# Mutating a nanobody against cyanophage Pam3 gp18

The target is the cyanophage baseplate Pam3 plug gp18 domain-containing protein.

Target sequence: MRDIPLEPIPNQSLSVTIGDNRWDITVKWCGSVMAVDLKLNDLPILQGQRVVAGSDVIPYEHLQAAGNFFFITENDDLPYWEAFGDTQRMVYLTPEELANGIQP

Starting nanobody, numbered sequentially along the chain: QVQLVESGGGLVQPGGRLRLSCAASGFPSRVYRMQWYRQSPGTERELVAAILIPVDYTDYGDSVKGRFTISRDNAKTTVYLEMNSLKPEDTATYYCSANQGGEKYWGRGTQVTVSS

Backbone model:
């Protein structure tokens, strides 16, 4: 699990390289929820994905072959930019880690 | 169909122990995050414990830290809540929940009563 550093600002974009993959991440405030755009090696895979506490950012199993992102918040609070770097953070999980999920 | 089934609730004396179980079934893909919530009459549901399953990252409500432990058994597709040093204020209906595909799913709840 790897932390993705977010600033406590309403809109931000950052790039992170993990292994051979370059991720371009946009985290933005949409008036009531945070939303995420993701590109993987210049290929857009998500645009305007709304995020809630405990939900995988990429909600489709076939699109997470290079890993996925999650928001960790206190008390299952909704992700909200003022709390980034304090009580809320974004994390990356590898495909190997994701394989350890519960298979019901 | 998606199901979350809680078990293990009951009546216990103060200082006692209980272990709750939540069995998950019928999900179309892997579940990565599960939680325990509780609700007393006249209050809102509150988070008790959460687990990010692939890495066993856990979080707890302030009132239960050090007394409760969330864990999982992937072979049984089950998440547990070990409750120790129970207090009357822990009396509530306990709900299991899971996140999948941008949706949050809820069990029907199990009653825990801590009383002499």
């Amino acid at each position: 699990m790897r932390d993705i550093p977010l600033e406590p600002i309403p809109n931000q974009s950052l790039s992170v390289t993990i292994g051979d993959n370059r991720w371009d991440i946009t985290v933005k405030w949409c008036g009531s929820v945070m939303a995420v755009d993701l590109k993987l090696n210049d290929l857009p895979i998500l645009q305007g994905q709304r995020v809630v506490a405990g939900s995988d950012v990429i909600p489709y199993e076939h699109l997470q072959a290079a890993g996925n992102f999650f928001f960790i918040t206190e008390n299952d609070d909704l992700p909200y930019w003022e709390a980034f770097g304090d009580t809320q953070r974004m994390v990356y999980l590898t495909p190997e880690e994701l394989a350890n999920g519960i298979q019901p | 169909q998606v199901q979350l089934v809680e078990s293990g609730g009951g009546l216990v004396q103060p200082g006692g122990r209980l272990r709750l179980s939540c069995a998950a079934s019928g999900f179309p893909s892997r579940v990565y995050r599960m939680q325990w919530y509780r609700q007393s009459p006249g209050t809102e549901r509150e988070l008790v414990a959460a687990i990010l399953i692939p890495v066993d990252y856990t979080d707890y409500g302030d009132s239960v830290k050090g007394r409760f432990t969330i864990s999982r058994d992937n072979a049984k597709t089950t998440v547990y809540l070990e409750m120790n040093s129970l207090k009357p204020e822990d009396t509530a209906t306990y709900y299991c929940s899971a996140n999948q595909g941008g949706e949050k799913y809820w069990g029907r709840g199990t009653q825990v009563t801590v009383s002499s």

All structures and binding effects here are computed, and it would take experiments to confirm them.

1. What happens on mutating the nanobody's arginine 30 to proline and valine 31 to threonine, both in CDR1? Prediction: Binding is much weaker than for the starting design, which remains the template, the best design so far. In the template, Arg30 forms a salt bridge with target Glu61, and the Val31 backbone hydrogen-bonds to that of target Ile102. The mutant has no reliable binding pose. Proline may distort this stretch of backbone, but its effect cannot be separated from the threonine's.

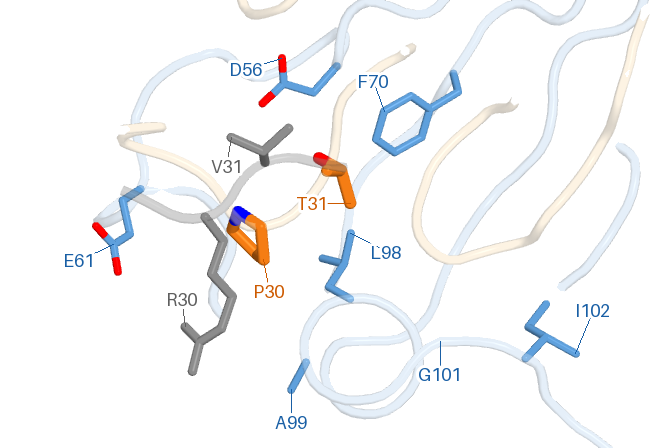
Arginine 30 to proline and valine 31 to threonine, with old side chains in gray, new ones in orange and target residues, including Glu61 and Ile102, in blue. These views use one predicted model apiece and draw its polar contacts as dashes; the discussion ignores those that don't recur across predictions.

2. In CDR2, what comes of changing valine 55 to alanine and tyrosine 57 to phenylalanine? Prediction: The mutant is a poorer binder, and the template stays. Ala55 still touches target Met1 but no longer reaches Leu93 or Glu97. Phe57 stays against target Ile72 while losing Met1 and, with the hydroxyl gone, the hydrogen bond to Arg89. Either the thinner packing or the missing polar link could be responsible.

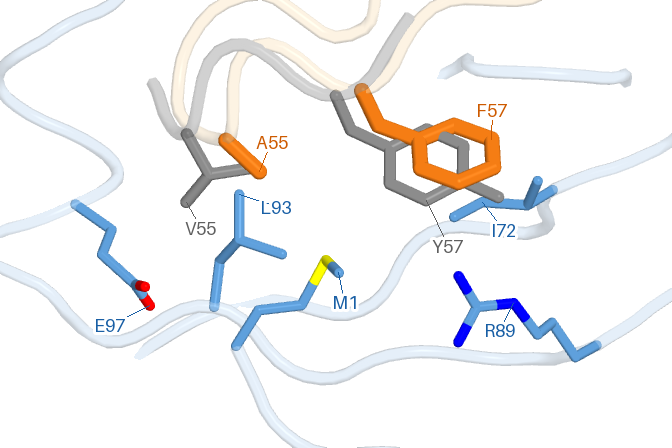
Valine 55 to alanine and tyrosine 57 to phenylalanine, near target Met1, Ile72, Arg89 and Leu93.

3. How does glycine 101 to tryptophan, in the nanobody's CDR3, affect binding? Prediction: Binding is essentially unchanged, and the mutation is not kept. The glycine only grazes target Asp56 and Pro59, whereas the tryptophan rests against Pro59 and hydrogen-bonds to its backbone. These added contacts bring no clear benefit, for reasons the structure leaves open.

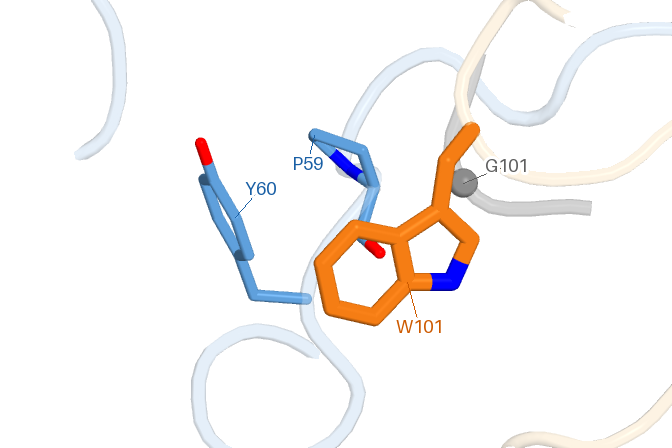
Glycine 101 to tryptophan, beside target Pro59 and Tyr60.

4. What does arginine 30 to asparagine do on its own in CDR1? Prediction: It weakens binding, so Arg30 stays. The arginine pairs with target Glu61 and lies along Gly101, Ile102 and Gln103 in the target's tail, while asparagine touches only Gln103. Elsewhere, nanobody Arg33 loses its salt bridge to target Asp76. Asparagine may simply be too short to engage the tail fully.

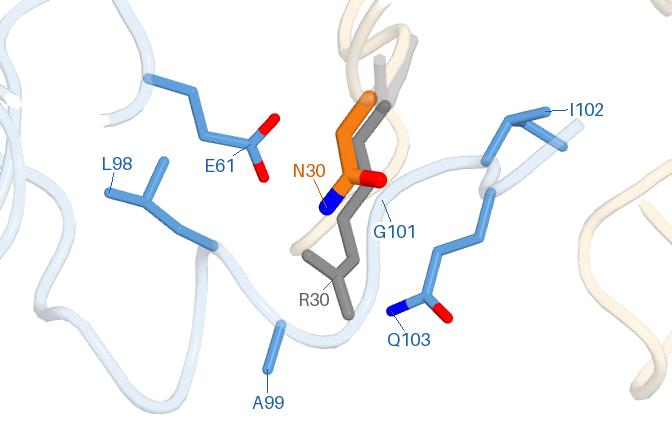
Arginine 30 to asparagine, with target Glu61, Gly101, Ile102 and Gln103.

5. What if CDR1 takes phenylalanine 27 to tyrosine together with valine 31 to proline? Prediction: This is a far poorer binder, and both mutations are dropped. In the template, both residues touch target Pro104, but the mutant cannot be placed on the target with confidence. Proline restricts the backbone and lacks an amide hydrogen, so it plausibly upsets the pairing with target Ile102, though the tyrosine may contribute.

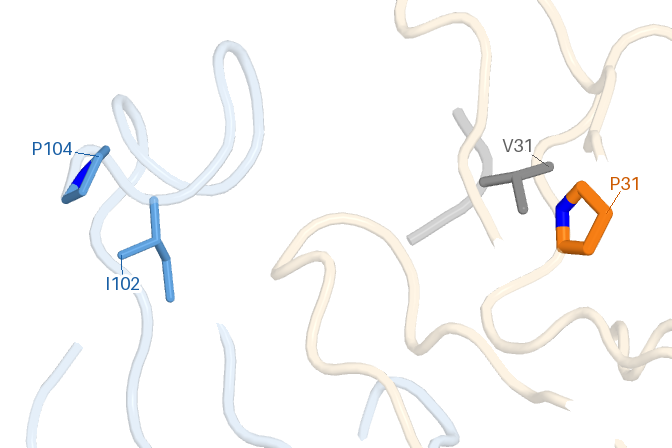
Valine 31 to proline, next to target Ile102 and Pro104.

6. How does the nanobody fare with arginine 33 to tyrosine in CDR1 and tyrosine 57 to glutamate in CDR2? Prediction: Binding strengthens, and this mutant becomes the template. Position 33 gives up its salt bridge to target Asp76, and the new ring covers target Ala53 as well as Gly54. Glu57 keeps the contact with target Ile72 and replaces the hydrogen bond to Arg89 with a salt bridge, a natural match for that positive charge. Nanobody Asn99 also gains a hydrogen bond to the target's Ala53 backbone. Either mutation, or both, could account for the gain.

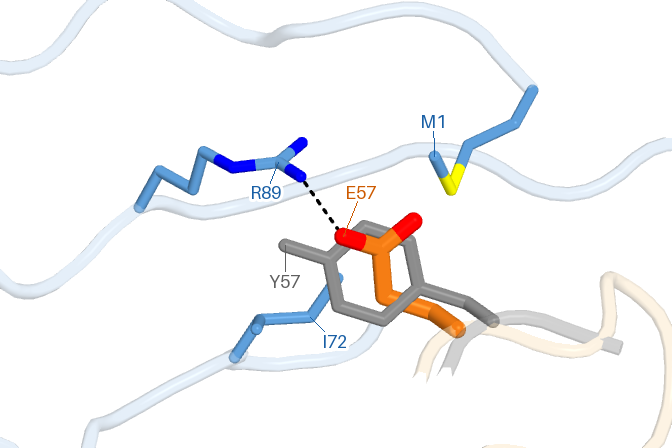
Tyrosine 57 to glutamate, with target Met1, Ile72 and Arg89.

7. What follows from valine 31 to tyrosine in CDR1 and proline 54 to aspartate in CDR2? Prediction: The pair greatly weakens binding and is discarded. In the template, Val31 pairs with the backbone of target Ile102, and Pro54 sits against target Leu93 and Glu97. No dependable pose emerges for the mutant, so explanations are tentative: aspartate may be repelled by Glu97, or tyrosine may crowd the target's tail.

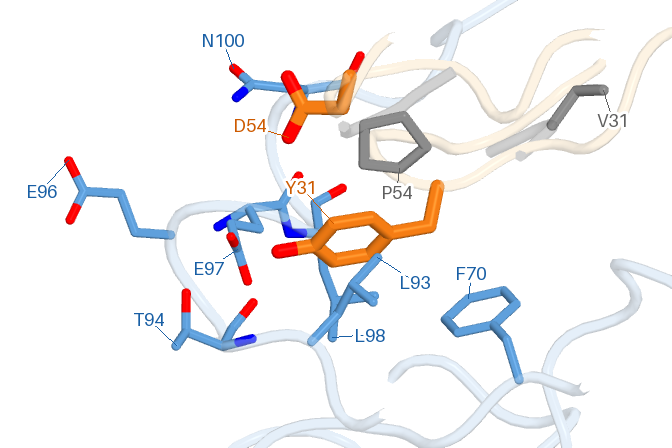
Valine 31 to tyrosine and proline 54 to aspartate, overlaid on the template's pose near target Leu93, Glu97 and Leu98.

8. What is the effect of tyrosine 32 to leucine in CDR1 with proline 54 to leucine in CDR2? Prediction: The mutant binds far more weakly, leaving the template in place. Leu32 retains target Phe70 and Gly101 but loses Asp56, Leu98 and the hydrogen bond to Gln64. Leu54 keeps target Leu93 and trades Glu97 for Phe70, while its neighbor Val55 loses target Leu93 and Glu97. Position 32 may need a polar tip, and proline may help hold CDR2 in shape.

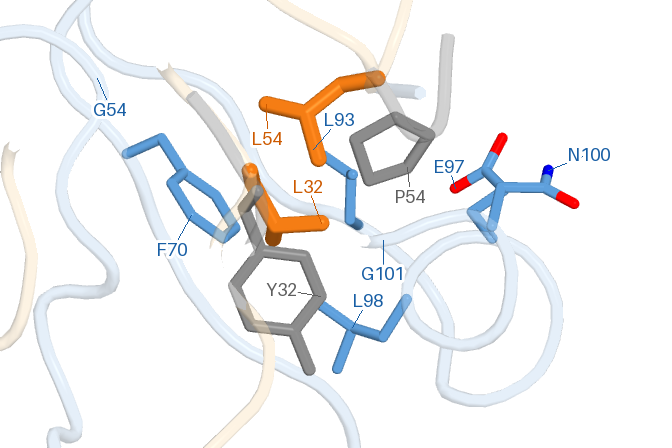
Tyrosine 32 to leucine and proline 54 to leucine, around target Phe70, Leu93 and Gly101.

9. What about tyrosine 33 to phenylalanine in CDR1 and leucine 52 to valine in CDR2? Prediction: Binding weakens, and neither is carried forward. Leu52 lies against target Phe70 and Ile72, but the shorter valine touches Met1 instead, and Phe33 leaves target Ala53 for that hydrophobic patch. The nanobody also loses the Arg30 salt bridge to target Glu61 and the Tyr32 hydrogen bond to target Gln64. Even conservative mutations appear able to shift how the loops sit.

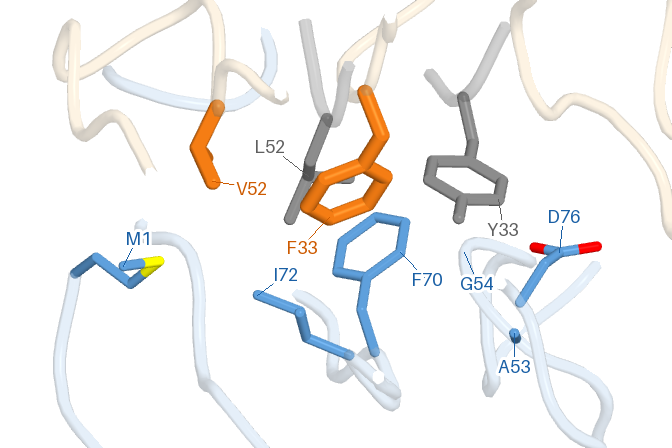
Tyrosine 33 to phenylalanine and leucine 52 to valine, with target Met1, Ala53, Phe70 and Ile72.

10. How does binding respond to tyrosine 33 to glutamine in CDR1 and asparagine 99 to serine in CDR3? Prediction: It is much weaker, so the template holds. Tyr33 covers target Ala53 and Gly54, whereas glutamine finds no lasting partner. Ser99 hydrogen-bonds to target Asp76 in place of the Ala53 backbone, and nanobody Tyr32 loses target Asp56 and Gln64. The new bond probably cannot make up for the looser hold on the target loop around Ala53.

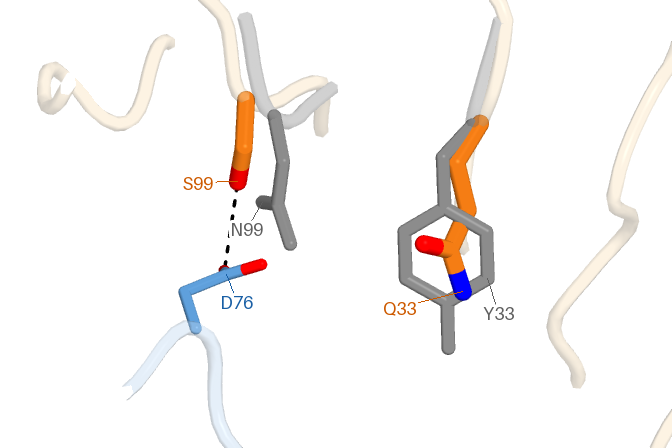
Tyrosine 33 to glutamine and asparagine 99 to serine near target Asp76, with the template overlaid on the mutant's pose.

11. Where do tyrosine 32 to alanine in CDR1 and valine 55 to glycine in CDR2 lead? Prediction: They give a far poorer binder, which is set aside. Of the tyrosine's target partners, Ala32 keeps only Phe70. Gly55 merely brushes target Glu97, where valine meets Met1, Leu93 and Glu97. Nanobody Arg30 takes over the vacated target Asp56 and Gln64, but abandons Glu61, Ile102 and Gln103. The small residues likely leave too much of the interface unfilled.

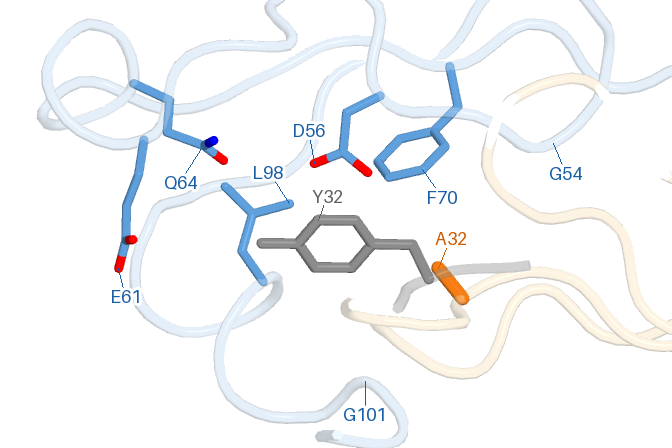
Tyrosine 32 to alanine, among target Asp56, Glu61, Gln64 and Phe70.

12. What happens with arginine 30 to glutamine in CDR1 and lysine 104 to arginine in CDR3? Prediction: The mutant is a better binder and takes over as the template. Gln30 gives up the salt bridge to target Glu61, but hydrogen-bonds to the target backbone at Leu98 and Gly101 while keeping a bond to Gln103. Its amide reaches farther than asparagine's, which may explain the different results. Arg104 pairs with target Asp76 just as lysine does. The contacts change most at position 30, although neither mutation is tested alone.

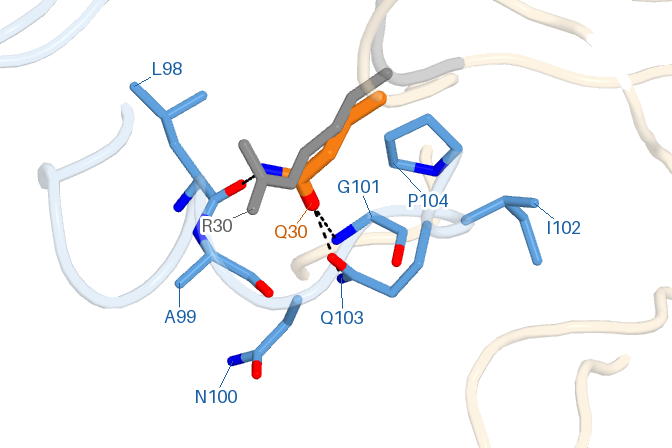
Arginine 30 to glutamine, alongside target Leu98 through Pro104.

13. What does tyrosine 32 to arginine do in CDR1? Prediction: It strengthens binding and joins the template. Like tyrosine, arginine contacts target Phe70 and Leu98 and hydrogen-bonds to Gln64 and the Leu98 backbone. It loses target Gly101 but adds salt bridges to Asp56 and Glu61, the latter no longer paired with nanobody position 30. Its long stem and positive tip seem well suited to a hydrophobic patch bordered by acids, and here the gain traces to a single mutation.

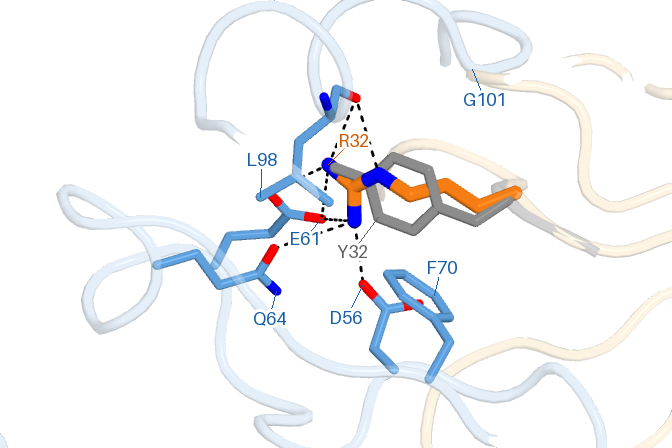
Tyrosine 32 to arginine, with target Asp56, Glu61, Gln64, Phe70 and Leu98.

14. How does glutamate 57 to aspartate play out in CDR2? Prediction: Binding is greatly weakened, and Glu57 is retained. Glutamate lies against target Ile72 and forms a salt bridge with Arg89, while the mutant yields no trustworthy pose. Aspartate has the same charge but is a carbon shorter, which suggests that reach matters, though no contacts are available to confirm it.

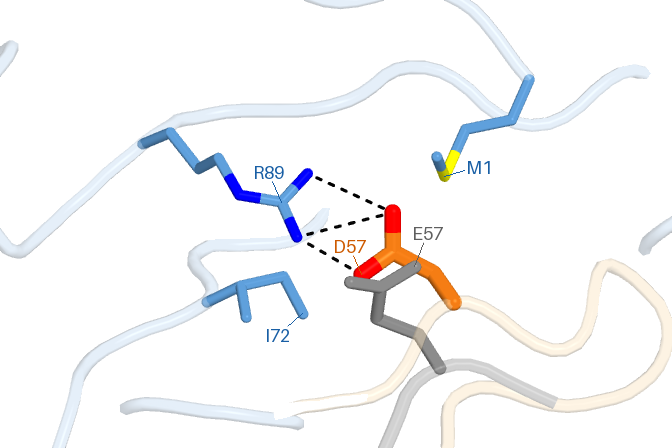
Glutamate 57 to aspartate, near target Met1, Ile72 and Arg89.

15. What results from glutamine 30 to serine and valine 31 to isoleucine in CDR1? Prediction: This mutant is a poorer binder and is not adopted. Ser30 hydrogen-bonds to target Gln103 but lacks glutamine's bonds to the Leu98 and Gly101 backbone. Ile31 preserves the backbone pairing with target Ile102 and adds packing against Ile102 and Pro104. The short serine is the likelier cause, in line with the asparagine mutant, but its effect is not isolated.

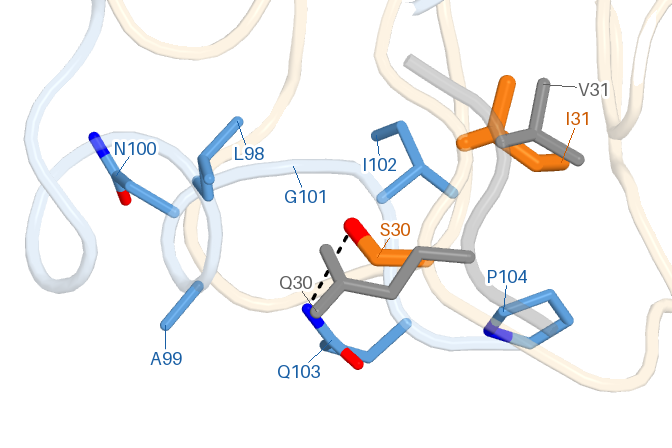
Glutamine 30 to serine and valine 31 to isoleucine, along target Leu98 through Pro104.

16. What is the effect of phenylalanine 27 to leucine in CDR1? Prediction: It weakens binding sharply, so Phe27 stays. The phenylalanine only skims target Pro104, and leucine makes fuller contact there. Elsewhere, nanobody Glu57 gains contact with target Met1, and nanobody Tyr33 loses a hydrogen bond to target Asp76. These changes hardly explain so large a drop; perhaps the ring supports the shape of CDR1.

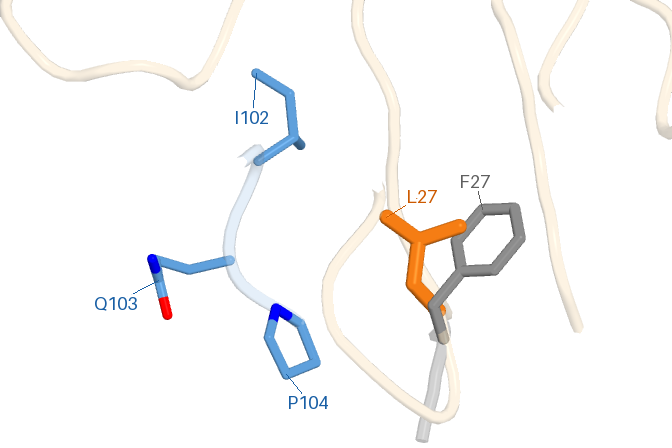
Phenylalanine 27 to leucine, beside target Ile102, Gln103 and Pro104.

The best design overall is mutant 13, a far better predicted binder than the start, with a confidently modelled interface. It carries arginine 30 to glutamine, tyrosine 32 to arginine, arginine 33 to tyrosine, tyrosine 57 to glutamate and lysine 104 to arginine.

Final sequence: QVQLVESGGGLVQPGGRLRLSCAASGFPSQVRYMQWYRQSPGTERELVAAILIPVDETDYGDSVKGRFTISRDNAKTTVYLEMNSLKPEDTATYYCSANQGGERYWGRGTQVTVSS

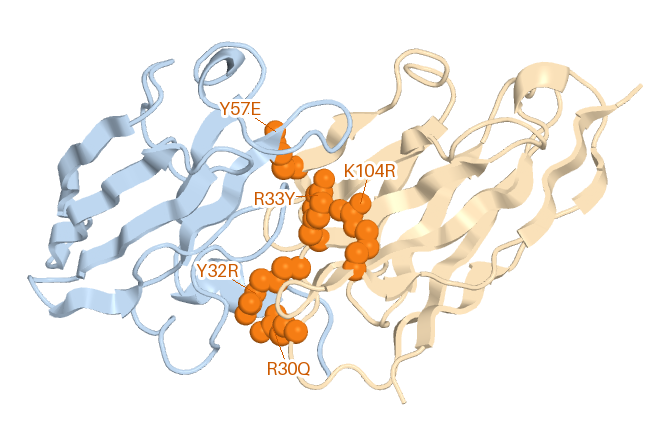
The final complex, with the target in pale blue, the nanobody in pale orange and side chains that differ from the start as orange spheres.

Against this target, the predictions favor a CDR1 that engages both the target's tail and its nearby acidic residues. That means a long polar side chain such as glutamine at 30 to reach the target backbone at Leu98 and Gly101, and valine at 31 to pair backbones with target Ile102. The clearest single gain is arginine at 32, which links target Asp56 and Glu61 while lying against Phe70. Tyrosine at 33 covers target Ala53 and Gly54, with Asn99 of CDR3 bonding to the same loop.

In CDR2, the favored design keeps nonpolar Leu52, Pro54 and Val55 against target Met1, Phe70, Ile72 and Leu93, and places glutamate at 57 opposite target Arg89. Nanobody Tyr33, Tyr37 and Arg104 supply hydrogen bonds and a positive charge for target Asp76.

The predictions argue against shortening the side chain at 30 to asparagine or at 57 to aspartate, and against leucine in place of Phe27. With less certainty, because the mutations come in pairs, they also disfavor proline at 30 or 31, small or purely nonpolar residues at 32, replacing Pro54, and trimming Leu52 or Val55.